# Mutating a helical minibinder against a Nitrospina DUF1795 protein

The binder covered a mixed surface on its target, a DUF1795 domain-containing protein from Nitrospina sp. Strands offered asparagine, glutamine and glutamate among nonpolar side chains, a helix presented leucines and a histidine, and loops added several phenylalanines.

Target sequence: MKKWTGFLVFALLLSWPMIGSAEELGGGYSVNPPEGWTVRDFPGSPYKGLFGTRVGNFTPNINLQEEHYSGPMDTYIQLSFVHLEKLMKAKLISQTPFFAGNHNGVKLLTHTEFNDFELTQTFYFFEKPMGKKVVVTATTGRDSGWQYDPVFDGIMHTFQME

Starting binder sequence: MSRRLRRIGRRYYRILRRMARGLPPRARRRALEMYREFGRIILEDYNERIEAAEDAGDDDEIAEVVEEVNIFLQRLNYTIMAIRLGALEDN

A model of the two together, with the target as the first chain:
């Protein structure tokens, strides 16, 4: 009995370093950034963002916005994206449910293009009371999209909003 | 074009110019092209609707059009800023 209990405690302690500490983004939002990710000011946003290790000519990053819209989430998503195909050559790759802790959301995996950058941009949508829409935008180079998709999901599984 | 939408367009142009600062000349030309495309979208998709609402005194519809344009603008702003920062910033 004691030997098995000791092994379980030891195994849990060995897994502890993989659980990052929560970092505040502002406005009651937080994530647990993995090793190699830096939380810092995101210019143009009242919220902090996350920056990963640079890959080639692009630094993967995550930003957050909050926006009021009293209508339904699927209308908000439609209004958000209706013109991006023209302006960004945006292509929707998938739209799936996404859960961050106890918050239900929607994940949009997209391809976009701006200047000479081809990108994977993943949008995580959540809703708060009083018509608040919360959007997290995760961006990486398109060739790195397959590598970073589980990384972004992993970070977003730690996303908290209060 | 409606005065409200013209004001929003001028704000967006200033944001685009700021984002283009420090980028190569091709990126600056692309920002101007995007401003022109934004102007066409506003004129084609929103302007007639808001002018009709203004003429009718329909304050709820005016607010709805402004809200829809702002949702689109905010999405575009955050999408492009992420790309700009990824291009220019190190961790």

The 91-residue binder laid its third helix across this surface, while its second helix met the target's helix and a neighboring loop. All structures and binding outcomes here were computed, not measured. Each variant was made from the best design up to that point, called the working design.

## Gln74 to Arg and Ala87 to Leu

For the variant with Gln74 to Arg and Ala87 to Leu, binding was expected to be stronger than the starting design's. On helix 3, Gln74 had simply rested against target Glu67, whereas arginine formed a salt bridge with it and reached target Gln65. At the helix's end, Leu87 kept alanine's contacts and added target Phe58. Either charge pairing or extra nonpolar contact could have helped, and both mutations entered the working design.

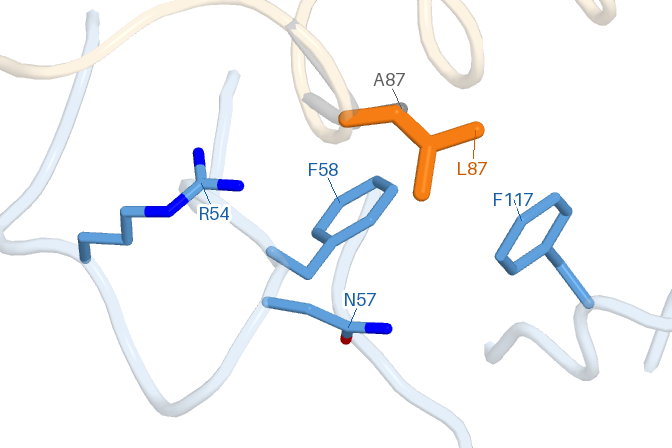
Ala87 to Leu, with the old side chain gray, the new one orange, and target Arg54, Asn57, Phe58 and Phe117 blue. These views use one predicted model apiece and draw its polar contacts as dashes; the text goes by what most predictions agree on, which may be fewer bonds.

## Arg6 to Glu, Phe38 to His, Leu85 to Glu and Leu87 to Ala

The computed verdict on these mutations was reduced binding, and they were dropped. Glu85 occupied leucine's place against target Phe42, Pro43 and Phe51, probably a poor environment for a carboxylate. Ala87 gave up target Phe58, while His38 stayed against target Leu87. Position 6, on helix 1, had no lasting contact in either form.

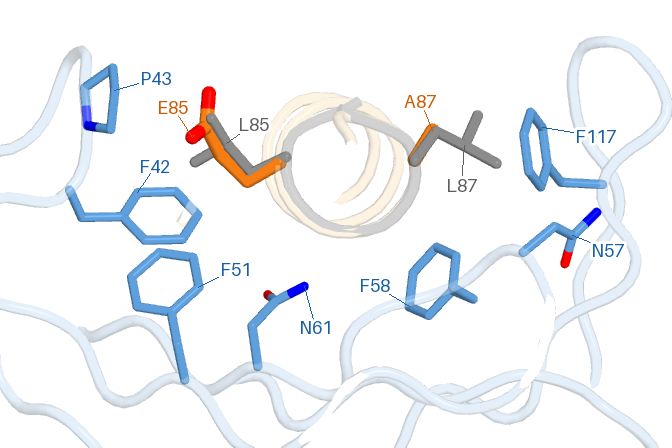
Leu85 to Glu and Leu87 to Ala, with target Phe42, Pro43, Phe51, Phe58 and Phe117.

## Glu37 to Asp, Ala82 to Phe, Leu85 to Ala and Glu89 to Asp

This variant was predicted to leave the binder less able to bind, so the working design stood. Phe82 reached target Phe42, Asn63 and Thr137, putting a large ring on a partly polar surface, while the shortened Ala85 lost target Pro43. Either might have been costly. Asp37 touched target Leu87, and Asp89 preserved the salt bridge to target Arg40.

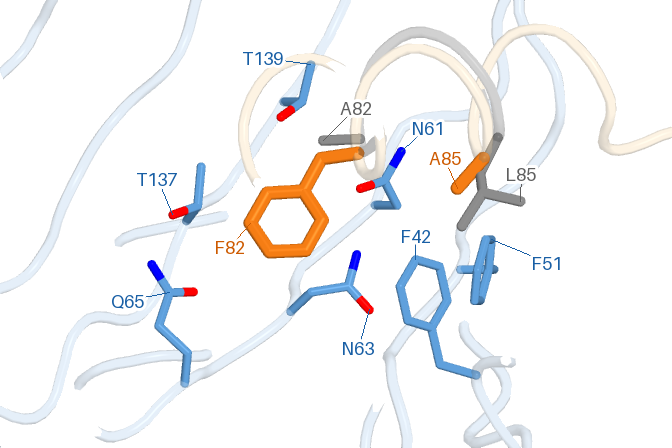
Ala82 to Phe and Leu85 to Ala, with target Phe42, Phe51, Asn63 and Thr137.

## Arg30 to Leu and Gly86 to Ala

With Arg30 to Leu and Gly86 to Ala, expected binding was far weaker than the working design's, and the pair was discarded. On helix 2, Leu30 still touched target Phe114 but could not replace arginine's hydrogen bond to the backbone of target Leu87. Ala86 contacted target Phe58 and Thr59 but lost glycine's backbone-to-backbone hydrogen bond with the latter. Even a methyl group may have obstructed that close approach.

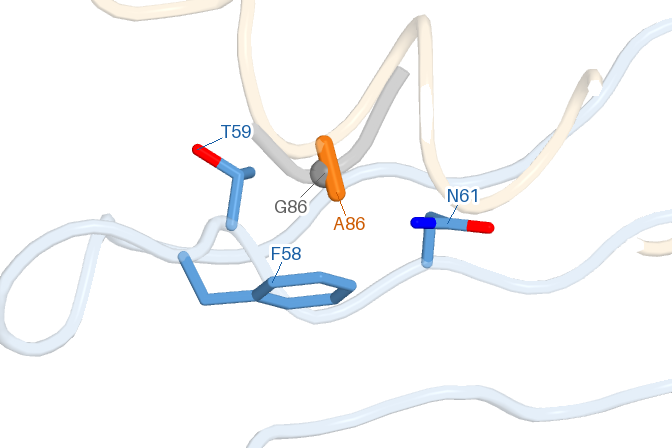
Gly86 to Ala, with target Phe58, Thr59 and Asn61.

## Ile71 to Val and Leu87 to Ala

The predicted verdict on Ile71 to Val with Leu87 to Ala was sharply reduced binding. Val71, on helix 3, retained target Tyr69, Tyr76 and Leu79 but no longer reached target Ser80, and Ala87 lost target Phe58. The backbone of binder Thr79 also lost its hydrogen bond to target Gln121. These modest changes did not readily explain so large a drop. The working design was retained.

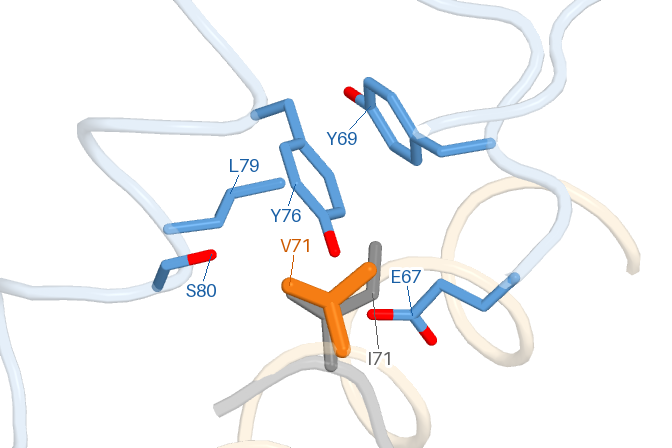
Ile71 to Val, with target Tyr69, Tyr76, Leu79 and Ser80.

## Leu23 to Ile, Arg75 to Thr, Glu89 to Trp and Asp90 to Tyr

As modelled, this variant left the binder far less able to bind, and it was set aside. Arg75, midway along helix 3, had hydrogen-bonded to target Gln65 and lain against target Ser80, Leu84, Phe123 and Val135. The short threonine reached only the leucine. In the binder's tail, Trp89 and Tyr90 gave up salt bridges to target Arg40 and Arg54, so lost reach and lost charge were both plausible causes. Position 23 remained peripheral.

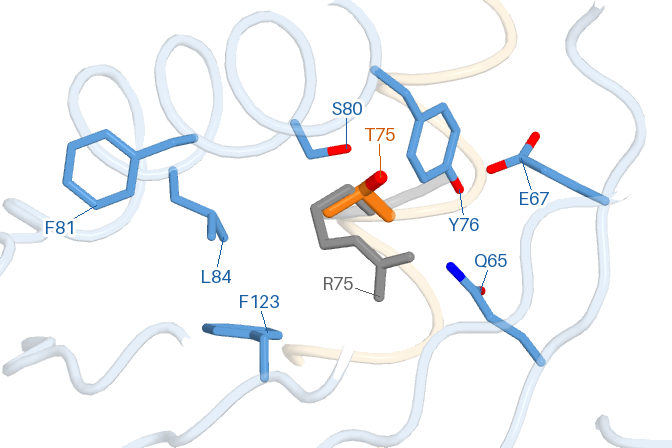
Arg75 to Thr, with target Gln65, Ser80, Leu84 and Phe123.

## Arg26 to Lys and Ile41 to Leu

For Arg26 to Lys with Ile41 to Leu, binding was expected to be weaker than the working design's, and neither was kept. Both were conservative changes on helix 2. Lys26 maintained the salt bridge to target Asp116 and added target Asn115. Leu41 kept target His83 but lost target Leu87, suggesting that side-chain branching may have mattered against the target's helix.

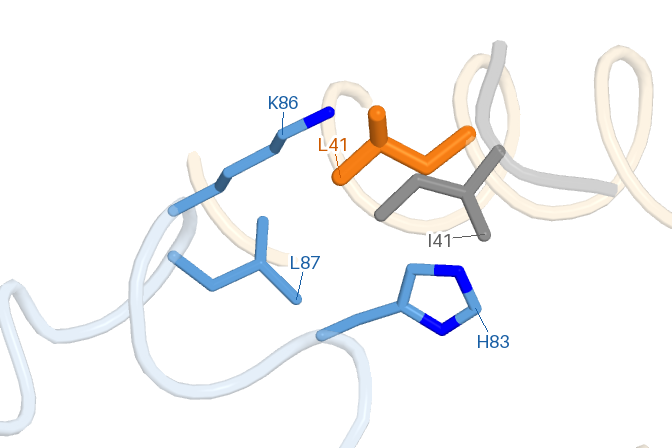
Ile41 to Leu, with target His83, Lys86 and Leu87.

## Ile41 to Tyr and Arg75 to Ile

The modelled verdict on Ile41 to Tyr and Arg75 to Ile was greatly reduced binding, leaving the working design unchanged. Tyr41 traded target Leu87 for target Lys86. Ile75 retained target Ser80 and Leu84, but lost target Phe123, Val135 and the hydrogen bond to Gln65. Neighboring binder Leu76 also came away from the target's helix. A branched hydrocarbon seemed a poor substitute for arginine's long stem and polar tip, although its effect was not isolated.

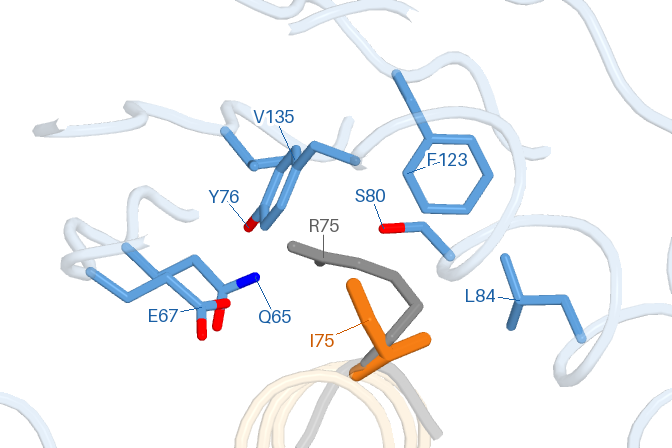
Arg75 to Ile, with target Gln65, Ser80, Leu84, Phe123 and Val135.

## Arg30 to Leu, Met34 to Lys, Ile71 to Val and Leu87 to Ala

This combination was predicted to leave the binder better able to bind, and it became the working design. On helix 2, Met34 had touched target Leu87, Met88 and Phe114. Lysine kept the phenylalanine and hydrogen-bonded to target Asn115, a sensible arrangement for a nonpolar stem ending in an amine. Leu30 had no persistent contact, Val71 lay against target Glu67 and Tyr76, and Ala87 touched target Phe117.

All but Lys34 had appeared in variants predicted to be much worse. Adding Leu30 and Lys34 reversed the outcome of the Val71 and Ala87 pair, suggesting that these mutations depended on their context. Lys34 was never tested alone.

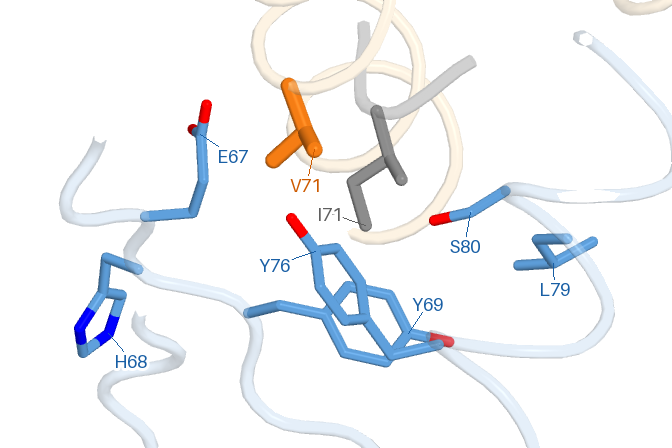
Ile71 to Val, with target Glu67, Tyr69, Tyr76 and Leu79.

## Phe38 to His and Val71 to Arg

With Phe38 to His and Val71 to Arg, binding was expected to be much weaker than the new working design's, so both were dropped. Phe38 had spanned target Leu87 and Phe114, and the smaller, more polar histidine held only the leucine. Arg71 exchanged target Tyr76 for Tyr69 and touched target Glu67 without forming a salt bridge. Both positions may have been better served by nonpolar side chains.

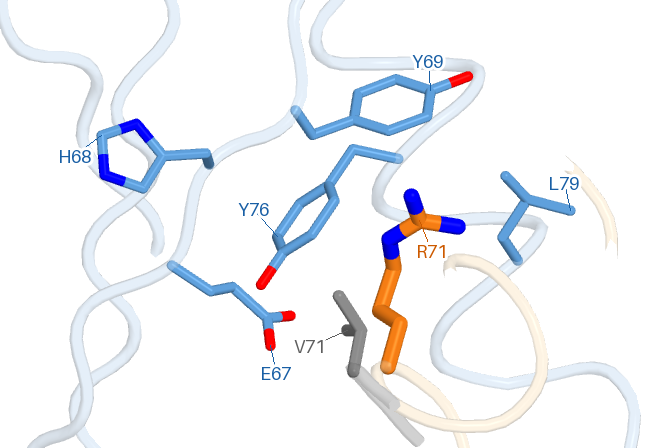
Val71 to Arg, with target Glu67, Tyr69 and Tyr76.

## Phe38 to Tyr, Glu67 to Asp, Ala82 to Asp and Asn91 to Thr

The computed verdict here was reduced binding, and nothing was carried forward. Asp82 gained hydrogen bonds to target Asn61, Asn63 and Thr139, and Tyr38 gained one to the backbone of target Leu87. However, shortening binder Glu67 removed its contact with target Tyr69 and its hydrogen bonds to target Ser70. That loss, or the cost of stripping water from Asp82, may have outweighed the gains. Thr91 had no regular partner.

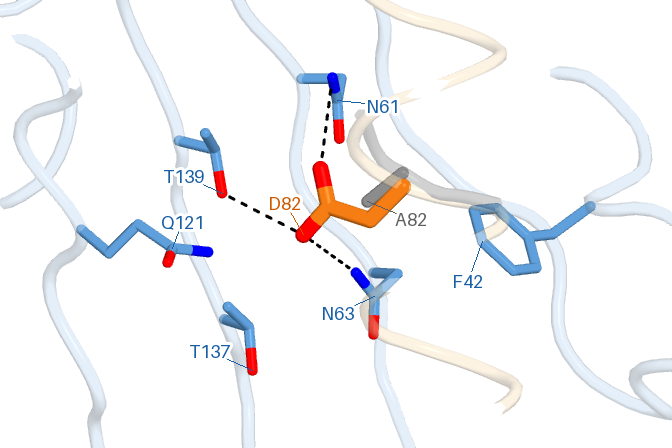
Ala82 to Asp, with target Phe42, Asn61, Asn63 and Thr139.

## Ile42 to Met, Glu68 to Gln, Arg74 to Val and Leu85 to Ile

This variant was predicted to leave the binder much less able to bind and was discarded. Val74 still touched target Glu67 but could not pair with its charge, the most obvious chemical loss. Gln68 lost target Tyr69, while Met42 spread from target Leu87 onto His83 and Lys86. Ile85 met the same nonpolar patch as leucine had, so its contacts offered no explanation.

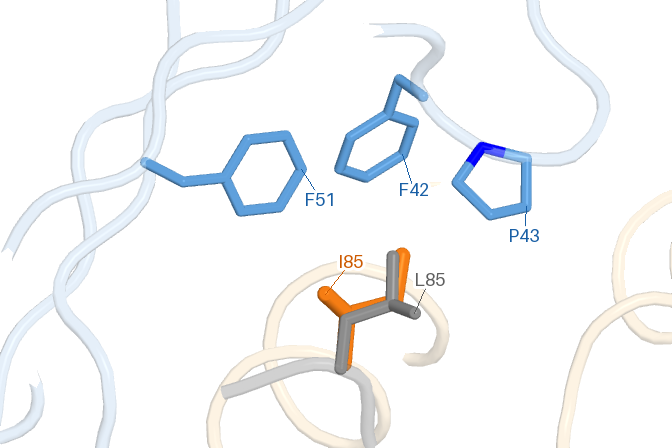
Leu85 to Ile, with target Phe42, Pro43 and Phe51.

## Asp45 to Gln and Tyr78 to Phe

For Asp45 to Gln with Tyr78 to Phe, expected binding was on par with that of the working design, which stayed in place. On helix 2, Gln45 exchanged a salt bridge with target Lys86 for a hydrogen bond to target His83. On helix 3, Phe78 lost the hydrogen bond to target Ser45, but its ring still covered target Phe42, Ser45 and Gln65. The hydroxyl appeared dispensable, unless the two mutations offset each other.

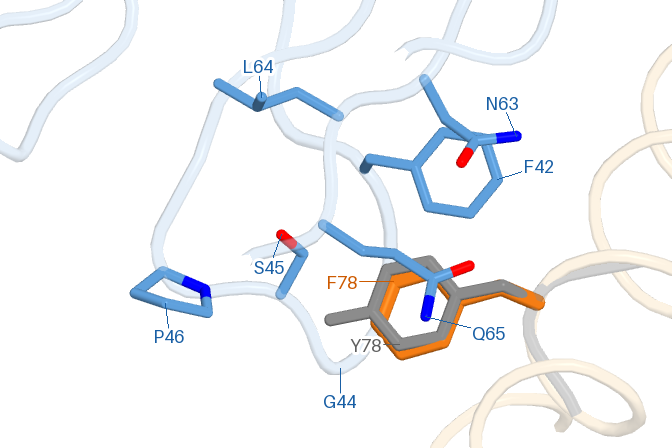
Tyr78 to Phe, with target Phe42, Ser45 and Gln65.

## Arg74 to Val and Leu88 to Lys

The predicted verdict on Arg74 to Val and Leu88 to Lys was greatly reduced binding, and neither was adopted. Lys88 kept the hydrogen bond to target Arg54, which came from the binder's backbone. Val74 again removed the salt bridge to target Glu67, strengthening the case for that charge pair. Binder Lys34 also lost target Phe114 and Asn115, so the disturbance extended beyond the mutated sites.

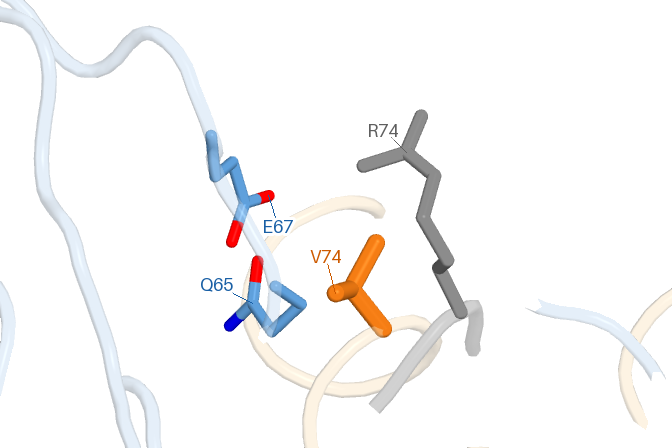
Arg74 to Val, with target Gln65 and Glu67.

## Ile42 to Asn and Ala82 to Gln

Ile42 to Asn with Ala82 to Gln was modelled as leaving the binder less able to bind, so the working design stood. Gln82 reached well beyond alanine, hydrogen-bonding to target Asn61, Asn63, Thr139 and the backbone of Thr137. Meanwhile, Asn42 largely withdrew from target Leu87, and binder Phe72 lost target Leu79 and Ser80. The new polar bonds apparently did not repay the looser fit along the target's helix.

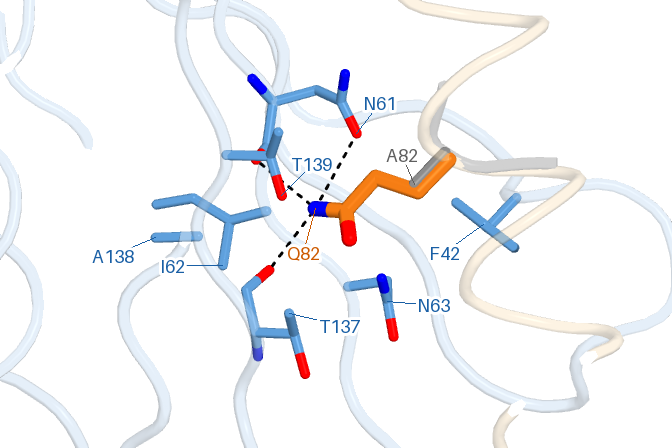
Ala82 to Gln, with target Asn61, Asn63, Thr137 and Thr139.

## Met19 to Gly, Phe72 to Leu, Arg75 to Phe and Gly86 to Lys

For this variant, expected binding was far weaker than the working design's, and it was dropped. Phe75 found target Leu84 and Phe123 but lacked arginine's hydrogen bonds, which now ran to target Tyr76 and Ser80. Leu72 lost those same two partners, and Gly19 only grazed target Pro43 and Gly44, where methionine had rested. Lys86 lost the backbone bond to target Thr59 and brought a positive charge near target Arg40. Any of these could have contributed.

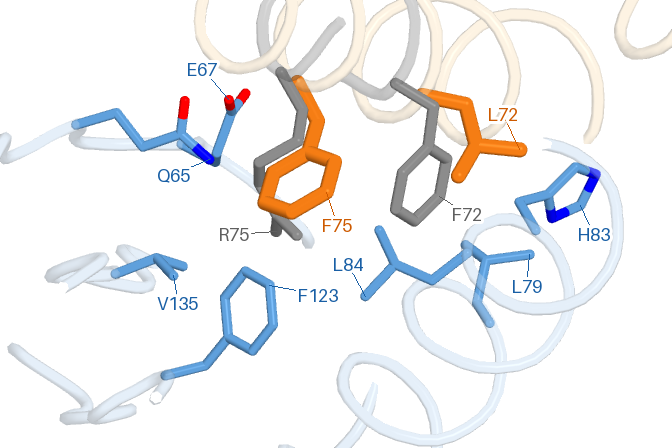
Arg75 to Phe and Phe72 to Leu, with target Leu79, His83, Leu84 and Phe123.

## Phe38 to Gln, Val71 to Met, Tyr78 to Arg and Asn91 to Asp

The computed verdict on this set was sharply reduced binding, and none of it was kept. Gln38 lost target Phe114, while Arg78 lost target Phe42 and the hydrogen bond to target Ser45. Removing two aromatic pairings plausibly cost more than Met71 gained by reaching target Tyr69 and Leu79. Asp91 made no sustained contact.

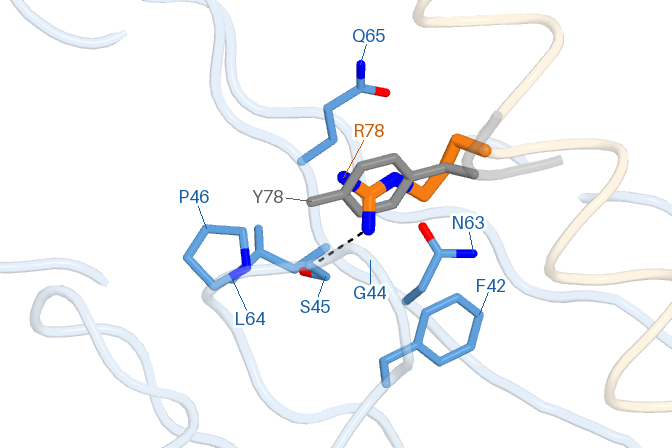
Tyr78 to Arg, with target Phe42, Ser45 and Gln65.

## Glu67 to Asn, Arg74 to Ala, Arg75 to Leu and Ile83 to Leu

These mutations were predicted to leave the binder far less able to bind and were discarded. Ala74 lost the salt bridge to target Glu67, Leu75 scarcely reached the target, and Asn67 exchanged target Tyr69 and Ser70 for a hydrogen bond to the backbone of target His68. Leu83 kept target Phe114 but shifted from target Leu119 to Asn115 and Phe117. The loss of polar anchors along helix 3 seemed the likeliest cause.

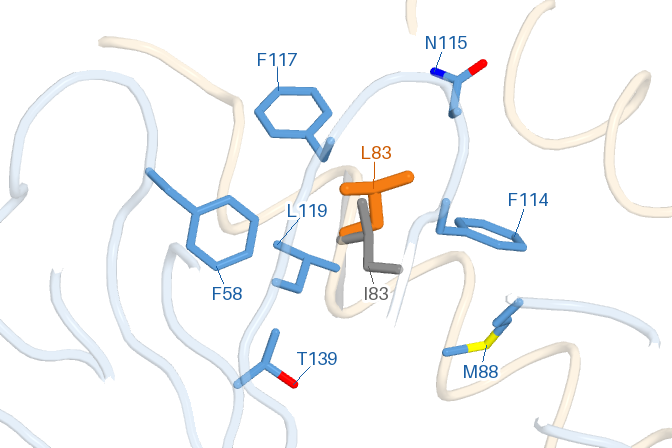
Ile83 to Leu, with target Phe114, Asn115, Phe117 and Leu119.

## The resulting design: Arg30 to Leu, Met34 to Lys, Ile71 to Val and Gln74 to Arg

The best design overall was the variant that introduced Lys34, with position 87 back at its original alanine. Its interface was confidently modelled, and its predicted binding was far better than the starting design's.

Final sequence: MSRRLRRIGRRYYRILRRMARGLPPRARRLALEKYREFGRIILEDYNERIEAAEDAGDDDEIAEVVEEVNVFLRRLNYTIMAIRLGALEDN

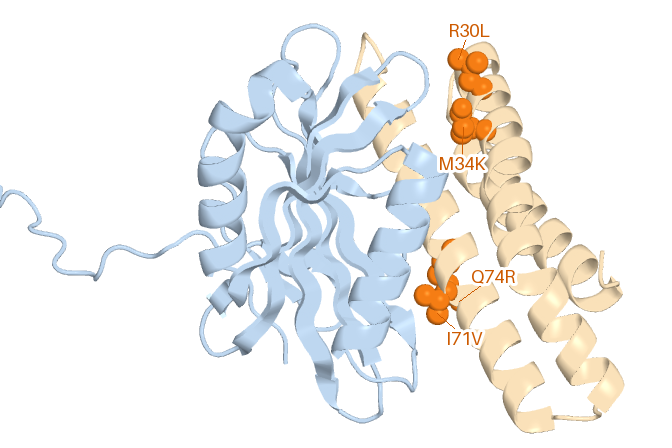
The final complex, with the target pale blue, the binder pale orange and side chains that differ from the start as orange spheres.

## What this target wanted from a binder

Because mutations always came in groups, each preference was an inference. On helix 3, the predictions favored Arg74 opposite target Glu67, and the long, hydrogen-bonding Arg75 between the target's helix and strands. Every variant replacing either arginine fared much worse. They also favored a glutamate at binder position 67 to reach target Ser70, aromatic rings at 72 and 78, and nonpolar Ile83 and Leu85 against the target's phenylalanines.

On helix 2, the favored arrangement placed Phe38, Ile41 and Ile42 around target Leu87, with Lys34, in the company of its partner mutations, reaching target Phe114 and Asn115.

The predictions argued against enlarging binder Ala82 or Gly86, putting charge at 71 or 85, or giving up nonpolar contact for extra hydrogen bonds.